The target was a nuclear transport factor 2 family protein from Actinomycetes, possibly a single domain of it. The binding site combined a helical face with an adjoining loop and strand, and the binder was a nanobody of 124 residues.

Target sequence: MLHVPGRSTNTGDHAGREAVVGFVVKAATLSQGTLKLHVHRVLADDEAAVALATYTATRPDREVPLENNLAHVITMRDGRIAESWLHSRDQYEVDAFWGE

Starting nanobody: QVQLVESGGGLVQTGDSLRLSCAASGRSFSDYILGWFRQAPGKERELVAAIIVRYGAAYYADFAKGRFTISRDNAKNMLYLRMSSLKPEDTAVYYCAAHDDRTISFLPEDFDYWGQGTQVTVSS

In silico complex, binder last:
Amino acid sequence: MLHVPGRSTNTGDHAGREAVVGFVVKAATLSQGTLKLHVHRVLADDEAAVALATYTATRPDREVPLENNLAHVITMRDGRIAESWLHSRDQYEVDAFWGE
Amino acid sequence: QVQLVESGGGLVQTGDSLRLSCAASGRSFSDYILGWFRQAPGKERELVAAIIVRYGAAYYADFAKGRFTISRDNAKNMLYLRMSSLKPEDTAVYYCAAHDDRTISFLPEDFDYWGQGTQVTVSS
Repeated sequence: MLHVPGRSTNTGDHAGREAVVGFVVKAATLSQGTLKLHVHRVLADDEAAVALATYTATRPDREVPLENNLAHVITMRDGRIAESWLHSRDQYEVDAFWGE
Repeated sequence: QVQLVESGGGLVQTGDSLRLSCAASGRSFSDYILGWFRQAPGKERELVAAIIVRYGAAYYADFAKGRFTISRDNAKNMLYLRMSSLKPEDTAVYYCAAHDDRTISFLPEDFDYWGQGTQVTVSS
């Protein structure tokens, strides 16, 4: 199916922003409130959205802060988020930072 | 232009509950993060809880989870902090604060607007 933009992208833009913000709020617990997120852009239509964002975080037992560029992909059904994936610039760095 | 005014502080006993209020004025806060911070004597200001108004998402510091609830009344432009099971270590000046949500952050240095604070004292 060729990508055909919907008549209204406002719903997809909001859903994309809401999804990445929701992830960040949950992740803020692991960083003890040091996490910062900036959403650069949301690309969306009626069925899907991709939020392009950068976040930074620190942890006491990590010498170097994490800076992660990510694409948060969601699908929508009935105006609600149905599925969600995160694609990080460097998943190995991310896993090392958040892992034990 | 923007004003945040806290109220509801006072002297209470260990185990009591207390609700703090913050009257916000001067603009719409629909695109804001609103938060409660506290500062005990000799300590740095620390986050208690925050709400991202646009999404209704709340973050709580570890010490506040299960005991404190942040909430908002959009019609009245009020932010609340309900505190229960209060302990002497909760004694502090409590501040209401706000910053716009273009960057999602709960760090005190990223908040642009602050109230004057309300004292909460918890006796044993």

Residues were numbered sequentially along each chain, without an antibody numbering scheme. On the target, the helical face spanned H14 to T29, the loop Q32 to L35 and the strand K36 to H38. All changes were made in the nanobody, each mutant being built on and compared with the best design so far, termed the baseline. Structures and binding effects alike were model predictions, which experiments might not bear out.

## Mutant 1: Y59H/I104V

In CDR2, Y59 lay against target A28 and G33. In CDR3, I104 contacted target V24 and L37, with a backbone-to-backbone hydrogen bond to the latter. The Y59H/I104V mutant looked, in the prediction, like a worse binder than the baseline. H59 lost G33 and V104 lost V24, suggesting that the smaller side chains filled the interface less well.

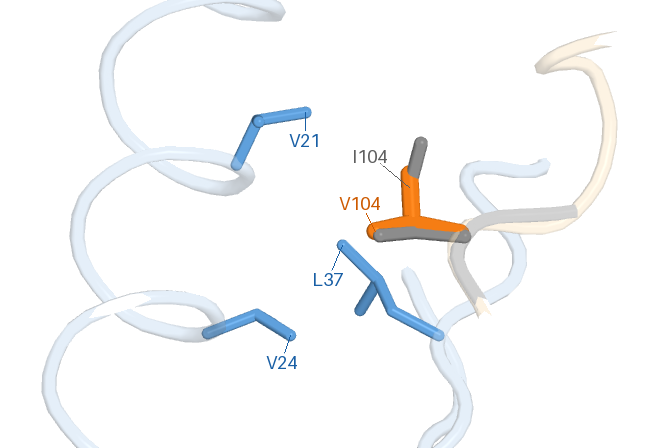
I104V near target V21, V24 and L37, with old side chains gray, new ones orange and target residues blue. These views use one predicted model apiece and draw its polar contacts as dashes; the discussion ignores those that don't recur across predictions.

## Mutant 2: I104Y/S105D

This mutant replaced both I104 and its neighbor S105, which grazed target L35 and K36. Introduced into the binder, I104Y/S105D gave a severely compromised predicted affinity. No reliable pose emerged; tyrosine may have been too bulky for the space between target V24 and L37, although the aspartate could also have contributed.

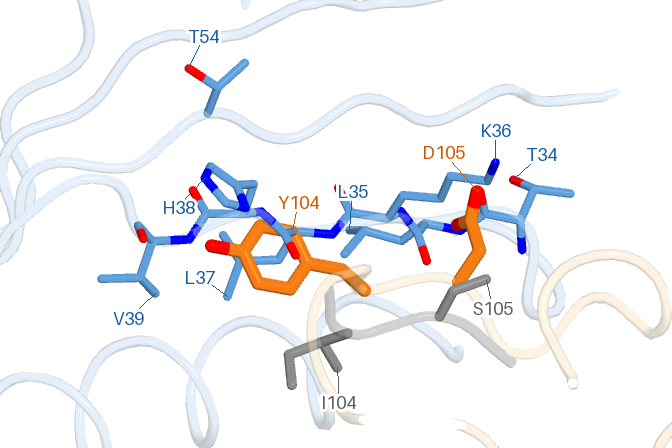
I104Y/S105D laid onto the baseline pose, near target T34 to V39 and T54.

## Mutant 3: R54S/S105G

R54 in CDR2 only brushed target H14, and S105 was similarly peripheral. In this binder, R54S/S105G did not appreciably alter predicted binding. Both replacements kept those faint contacts, while I104 lost its packing on target L37 and L107 on target K36. Neither original side chain appeared essential.

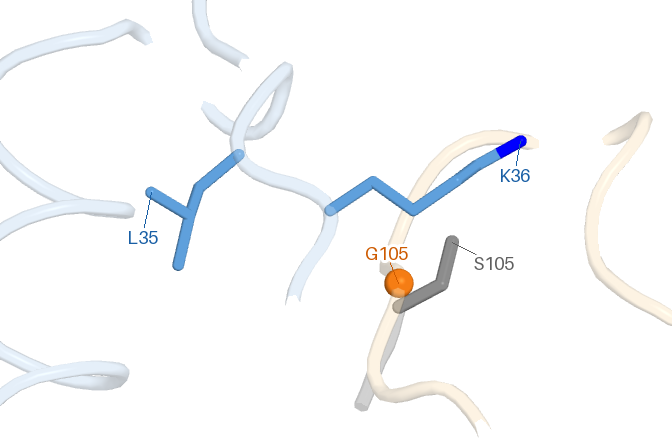
S105G beside target L35 and K36.

## Mutant 4: R54P/Y55I/L107V

Next to R54, Y55 rested on target H14, R17, E18 and V21, while L107 in CDR3 met target K36. According to the prediction, R54P/Y55I/L107V bound far worse than the baseline. Its placement was uncertain. Loss of the broad tyrosine ring or distortion of CDR2 by proline could have been responsible.

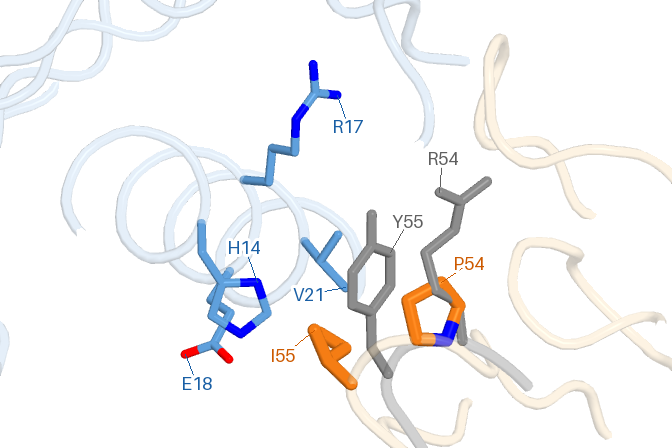
R54P and Y55I near target H14, R17, E18 and V21.

## Mutant 5: Y59Q/D110G

Y59 covered target A28 and G33, and D110 in CDR3 formed a salt bridge with target K36. The Y59Q/D110G form was predicted to grip the target much less tightly. It had no dependable pose, plausibly because an aromatic contact and a charge pair were removed together.

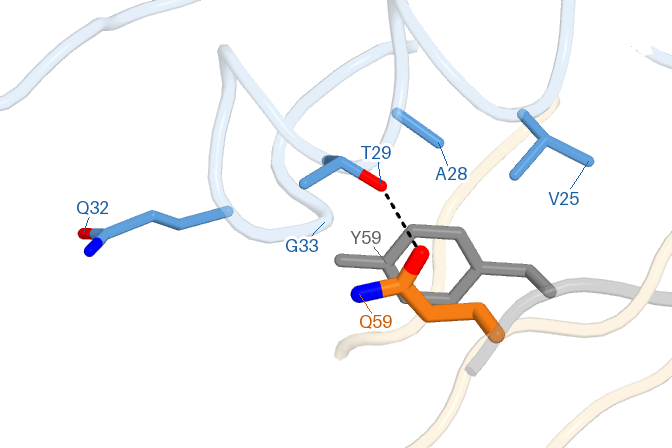
Y59Q near target V25, A28, T29, Q32 and G33.

## Mutant 6: Y55I/F106H

Y55 and the CDR3 residue F106 both lay on the target's helical face, the latter at A28. With Y55I/F106H, the modelled binder held the target less firmly. Its pose shifted: I55 made a backbone hydrogen bond to target R17 and contacted V39 and V42, while H106 packed against and hydrogen-bonded to target T29. These contacts apparently did not compensate for the original aromatic packing.

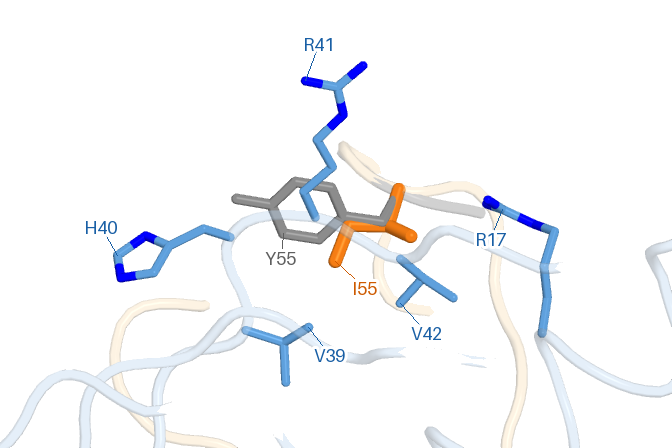
Y55I near target R17 and V39 to V42, with the old binder laid onto the new pose.

## Mutant 7: I104R/S105H

I104 sat between target V24 and L37, with S105 skimming L35 and K36. The I104R/S105H mutant looked like a far worse binder than the baseline in the model. No pose was well supported. Placing a charge against two aliphatic side chains was probably costly, though histidine's share was unknown.

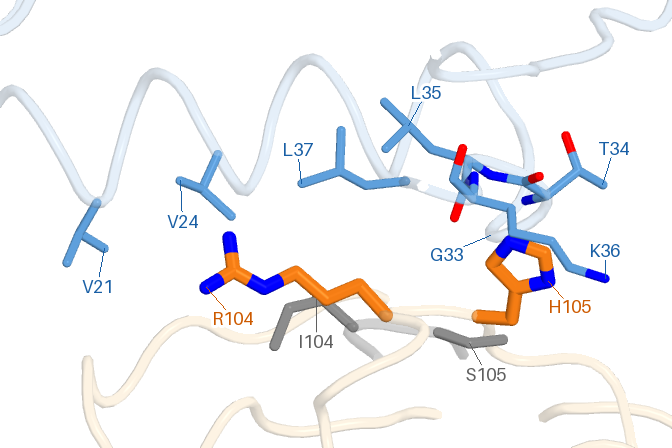
I104R/S105H near target V21, V24 and G33 to L37.

## Mutant 8: A58P/R102G

A58 in CDR2 lightly touched target V25, and R102 in CDR3 made a backbone hydrogen bond to target H38. Introduced together, A58P/R102G left predicted affinity essentially conserved. Both contacts persisted, and Y59 gained a hydrogen bond to the backbone of target A28. The bond at position 102 evidently needed no arginine side chain.

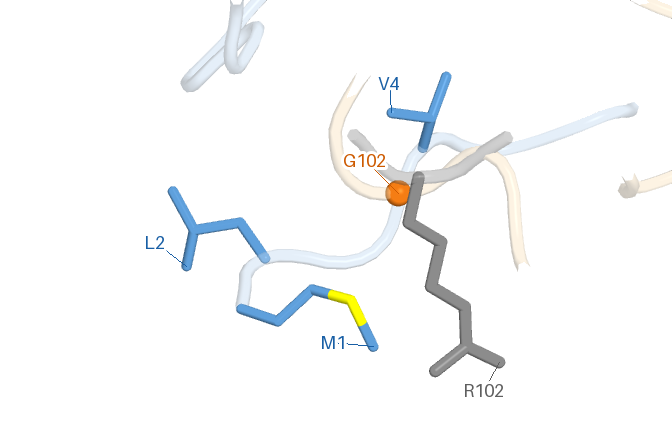
R102G shown with target M1, L2 and V4.

## Mutant 9: Y59W/I104Y/S105I

Larger residues replaced Y59, on target A28 and G33, I104, on V24 and L37, and the peripheral S105. In this binder, Y59W/I104Y/S105I sharply reduced predicted binding. The complex could not be modelled reliably. Crowding was a likely cause, particularly as mutant 2 shared I104Y.

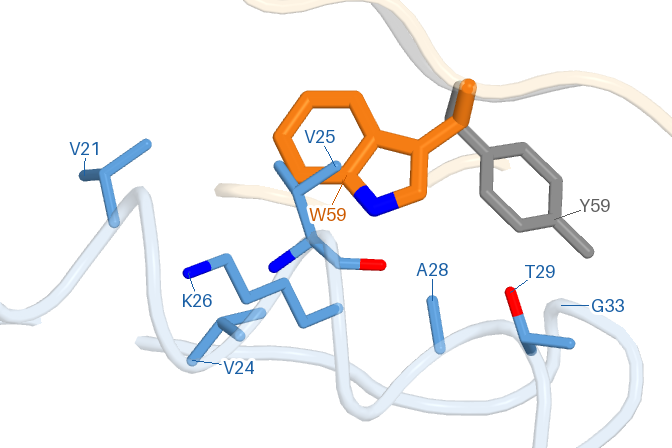
Y59W laid onto the baseline pose, near target V24, V25, A28, T29 and G33.

## Mutant 10: D31N/D110E

D31 in CDR1 had no persistent target contact, whereas D110 paired with target K36. According to the prediction, D31N/D110E bound better, and it became the baseline. E110 kept the salt bridge and also packed against the lysine, while N31 remained uninvolved. T103 gained contact with target H38, and S105 a hydrogen bond to the backbone of target L35. Glutamate's extra methylene offered a plausible explanation, although it was not tested alone.

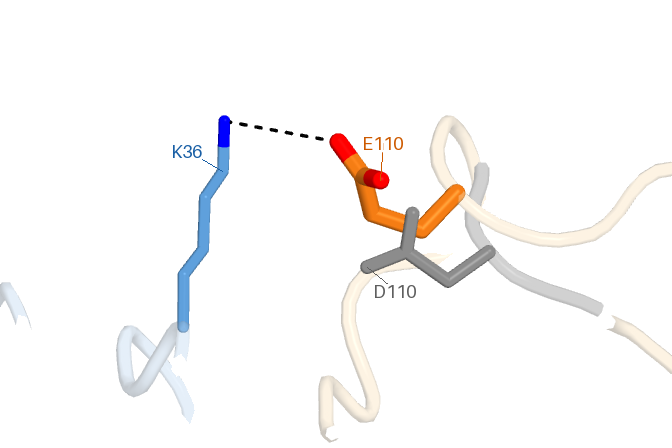
D110E beside target K36.

## Mutant 11: S28G/R102G/I104L

S28 in CDR1 made no lasting contact, R102 now only grazed target L37 and H38, and I104 still met V24 and L37. The S28G/R102G/I104L form was predicted to grip more tightly and was carried forward. L104 retained both contacts and the backbone bond; the glycines contributed little contact.

Elsewhere, I52 replaced A57 against target V21, Y55 exchanged target V20 for H14 and E18, and T103 lost a hydrogen bond to target H38. Leucine's different branching may have seated the binder better, but the glycines could also have helped.

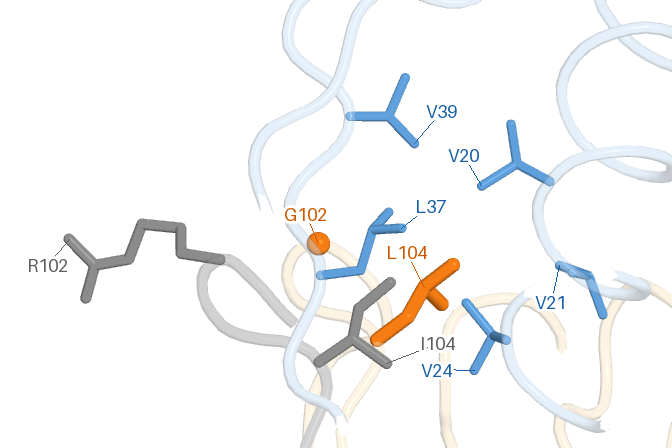
I104L and R102G near target V20, V21, V24, L37 and V39.

## Mutant 12: Y55K/Y59A

Y55 lay on target H14, R17, E18 and V21. Y59 now covered target A28, T29 and G33, hydrogen-bonding to the G33 backbone. With Y55K/Y59A, the binder was expected to hold the target much less firmly. No convincing pose remained, probably because neither replacement reproduced a tyrosine's flat packing surface.

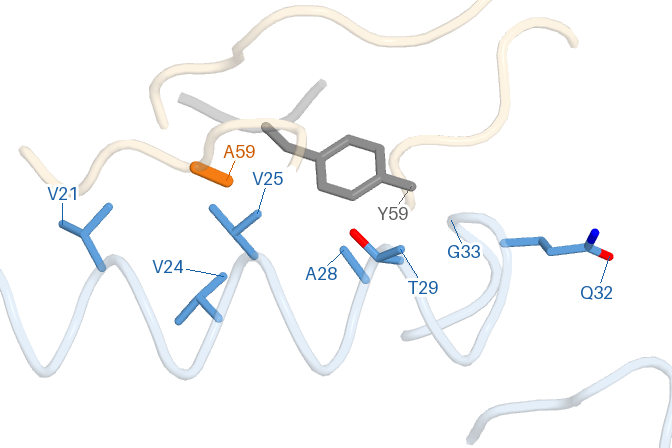
Y59A near target V25, A28, T29, Q32 and G33.

## Mutant 13: R54N/Y59Q/L107N

Amides replaced R54, near target H14, Y59, on A28, T29 and G33, and L107, now against T34. The R54N/Y59Q/L107N mutant looked like a much poorer binder in the prediction. Its pose was unresolved. As in mutant 5, losing the ring at position 59 was a plausible cause, here alongside a nonpolar contact at 107.

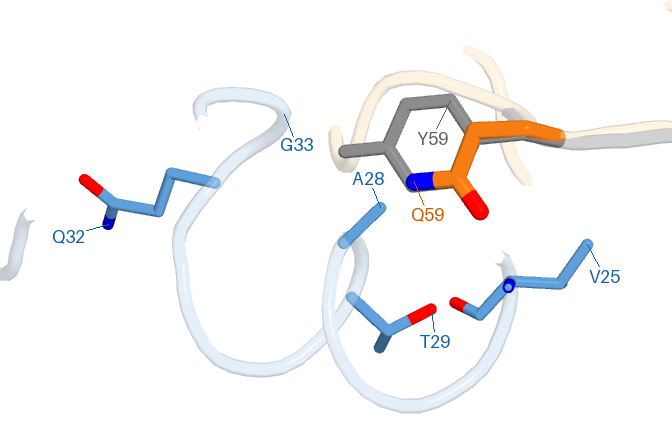
Y59Q laid onto the baseline pose, near target V25, A28, T29, Q32 and G33.

## Mutant 14: R54F/A58E/L107G

R54 and A58 made only glancing contact with target H14 and V25, respectively, while L107 leaned on T34. Introduced into the binder, R54F/A58E/L107G greatly compromised predicted affinity. Without a trustworthy pose, a charge near target V25, the missing leucine and the added ring all remained possible causes.

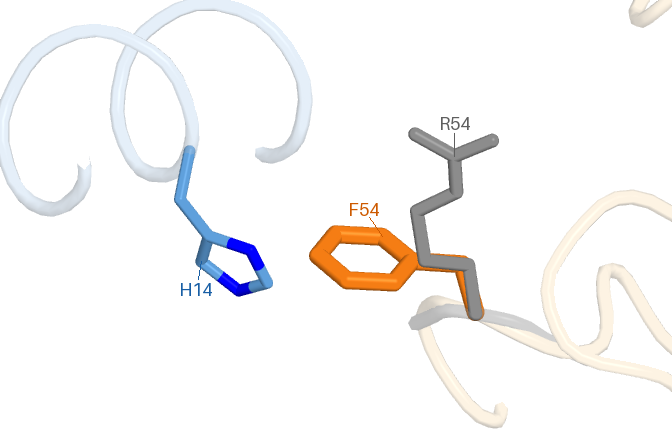
R54F laid onto the baseline pose, beside target H14.

## Mutant 15: T103I/P108E

In CDR3, T103 rested on target K36 and P108 had no consistent contact. In this binder, T103I/P108E boosted predicted binding, and both changes entered the baseline. I103 spanned target K36 and H38, suggesting that a larger nonpolar side chain covered the strand better. E108 made no stable contact, although an indirect effect could not be excluded.

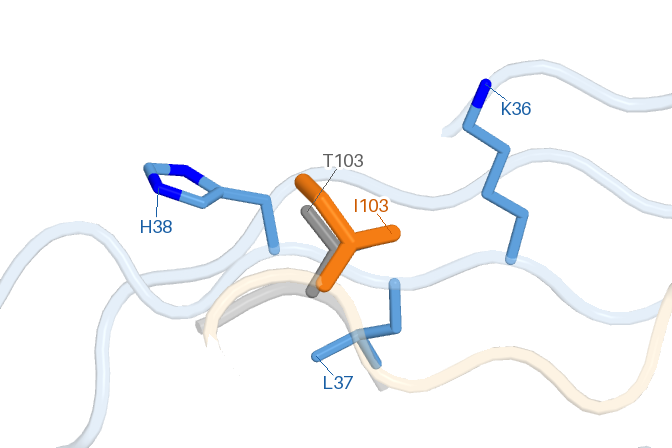
T103I beside target K36, L37 and H38.

## Mutant 16: A58P/L104I/E110D

A58 bordered target V25, L104 contacted V24 and L37, and E110 both packed and paired with K36. According to the prediction, A58P/L104I/E110D bound far worse than the baseline. The backbone bond and salt bridge survived, but I104 missed V24 and D110 no longer packed on K36. I52, Y59 and F106 also lost target V21, T29 and V24, respectively. Since A58P had been tolerated in mutant 8, the two reversions were the likelier cause.

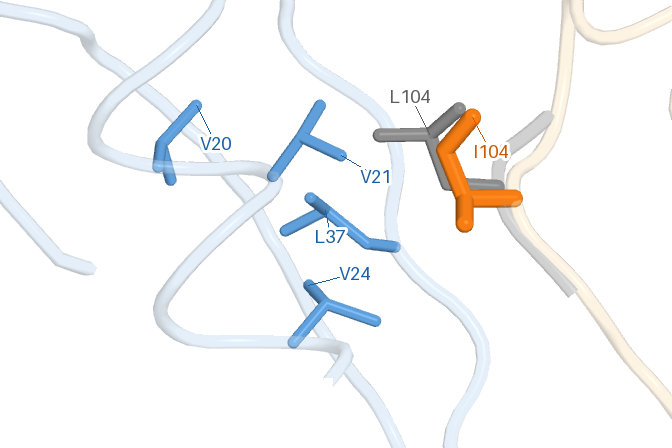
L104I near target V20, V21, V24 and L37.

## Mutant 17: L104V/L107S

The two leucines lay against the target, L104 on V24 and L37 and L107 on T34. The L104V/L107S form was computed to grip much less tightly. V104 kept L37 but lost V24, and S107 only skimmed the target. F106 moved from target V24 to V25, while I52 lost target V21 and I103 lost target K36. A new salt bridge from E109 to K36 apparently could not offset the diminished packing.

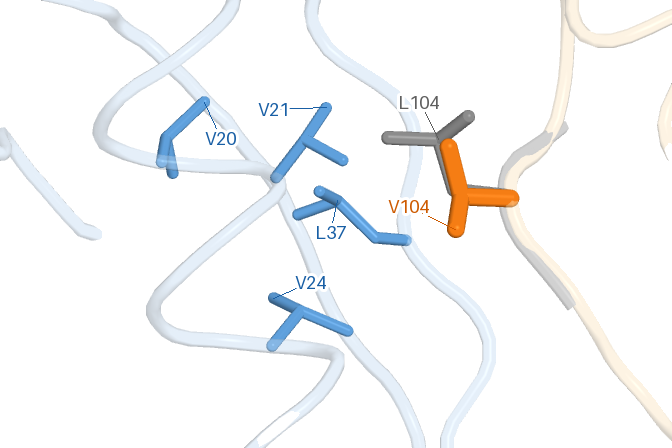
L104V near target V20, V21, V24 and L37.

## Mutant 18: G102T/L107V

G102 lay at the edge of target H38, and L107 contacted T34. With G102T/L107V, the modelled binder held the target about as firmly, so the baseline was retained. T102 brushed target L37 and H38, and V107 met T34 and K36, while I103 lost K36. Valine seemed an adequate aliphatic substitute.

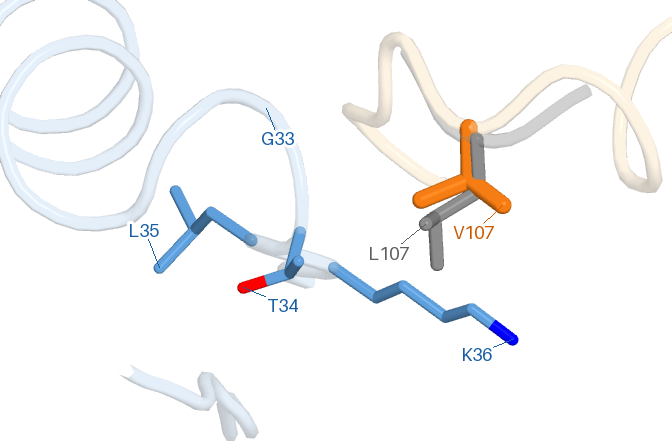
L107V beside target G33 to K36.

## Mutant 19: R54Y/L107F

R54 by now had no sustained target contact, while L107 remained on target T34. The R54Y/L107F mutant looked like a far weaker binder in the model. No credible pose was found. Phenylalanine may have crowded the target loop, but a ring at position 54 had also accompanied the loss in mutant 14.

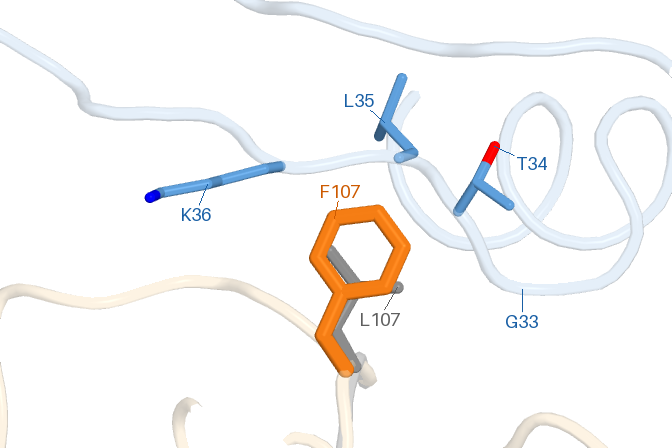
L107F laid onto the baseline pose, beside target G33 to K36.

## Final design and interface preferences

The best design was mutant 15, which carried S28G/D31N/R102G/T103I/I104L/P108E/D110E. It was predicted to bind far better than the starting nanobody, through a confidently modelled interface.

Final nanobody: QVQLVESGGGLVQTGDSLRLSCAASGRGFSNYILGWFRQAPGKERELVAAIIVRYGAAYYADFAKGRFTISRDNAKNMLYLRMSSLKPEDTAVYYCAAHDDGILSFLEEEFDYWGQGTQVTVSS

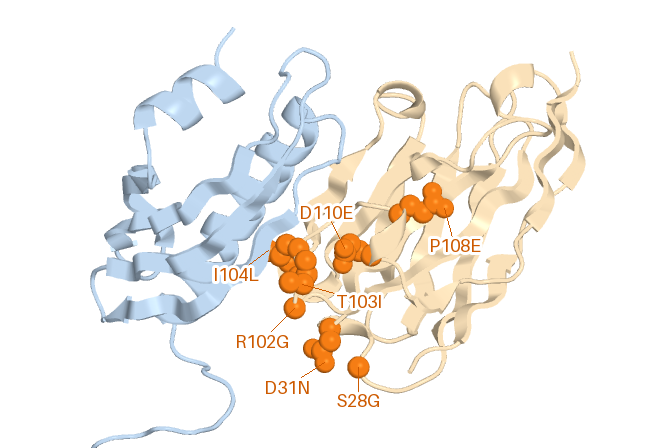
The final complex, with the target pale blue, the binder pale orange and side chains differing from the start as orange spheres.

The predictions favored aromatic and aliphatic coverage of the target's helical face: Y55 across H14, R17, E18 and V21, I52 on V21, Y59 over A28, T29 and G33, and F106 on V24 and A28. At the target strand they favored L104, bridging V24 and L37 while hydrogen-bonding to the L37 backbone, I103 over K36 and H38, and E110 paired with K36. Binder position 107 suited leucine or valine against target T34, while small residues sufficed at 102 and 105.

Because changes always came in combination, individual contributions remained inferences. With that caveat, the predictions argued against replacing Y55, Y59 or F106, putting valine, tyrosine or arginine at 104, placing polar, aromatic or glycine residues at 107, and shortening or removing the acidic side chain at 110.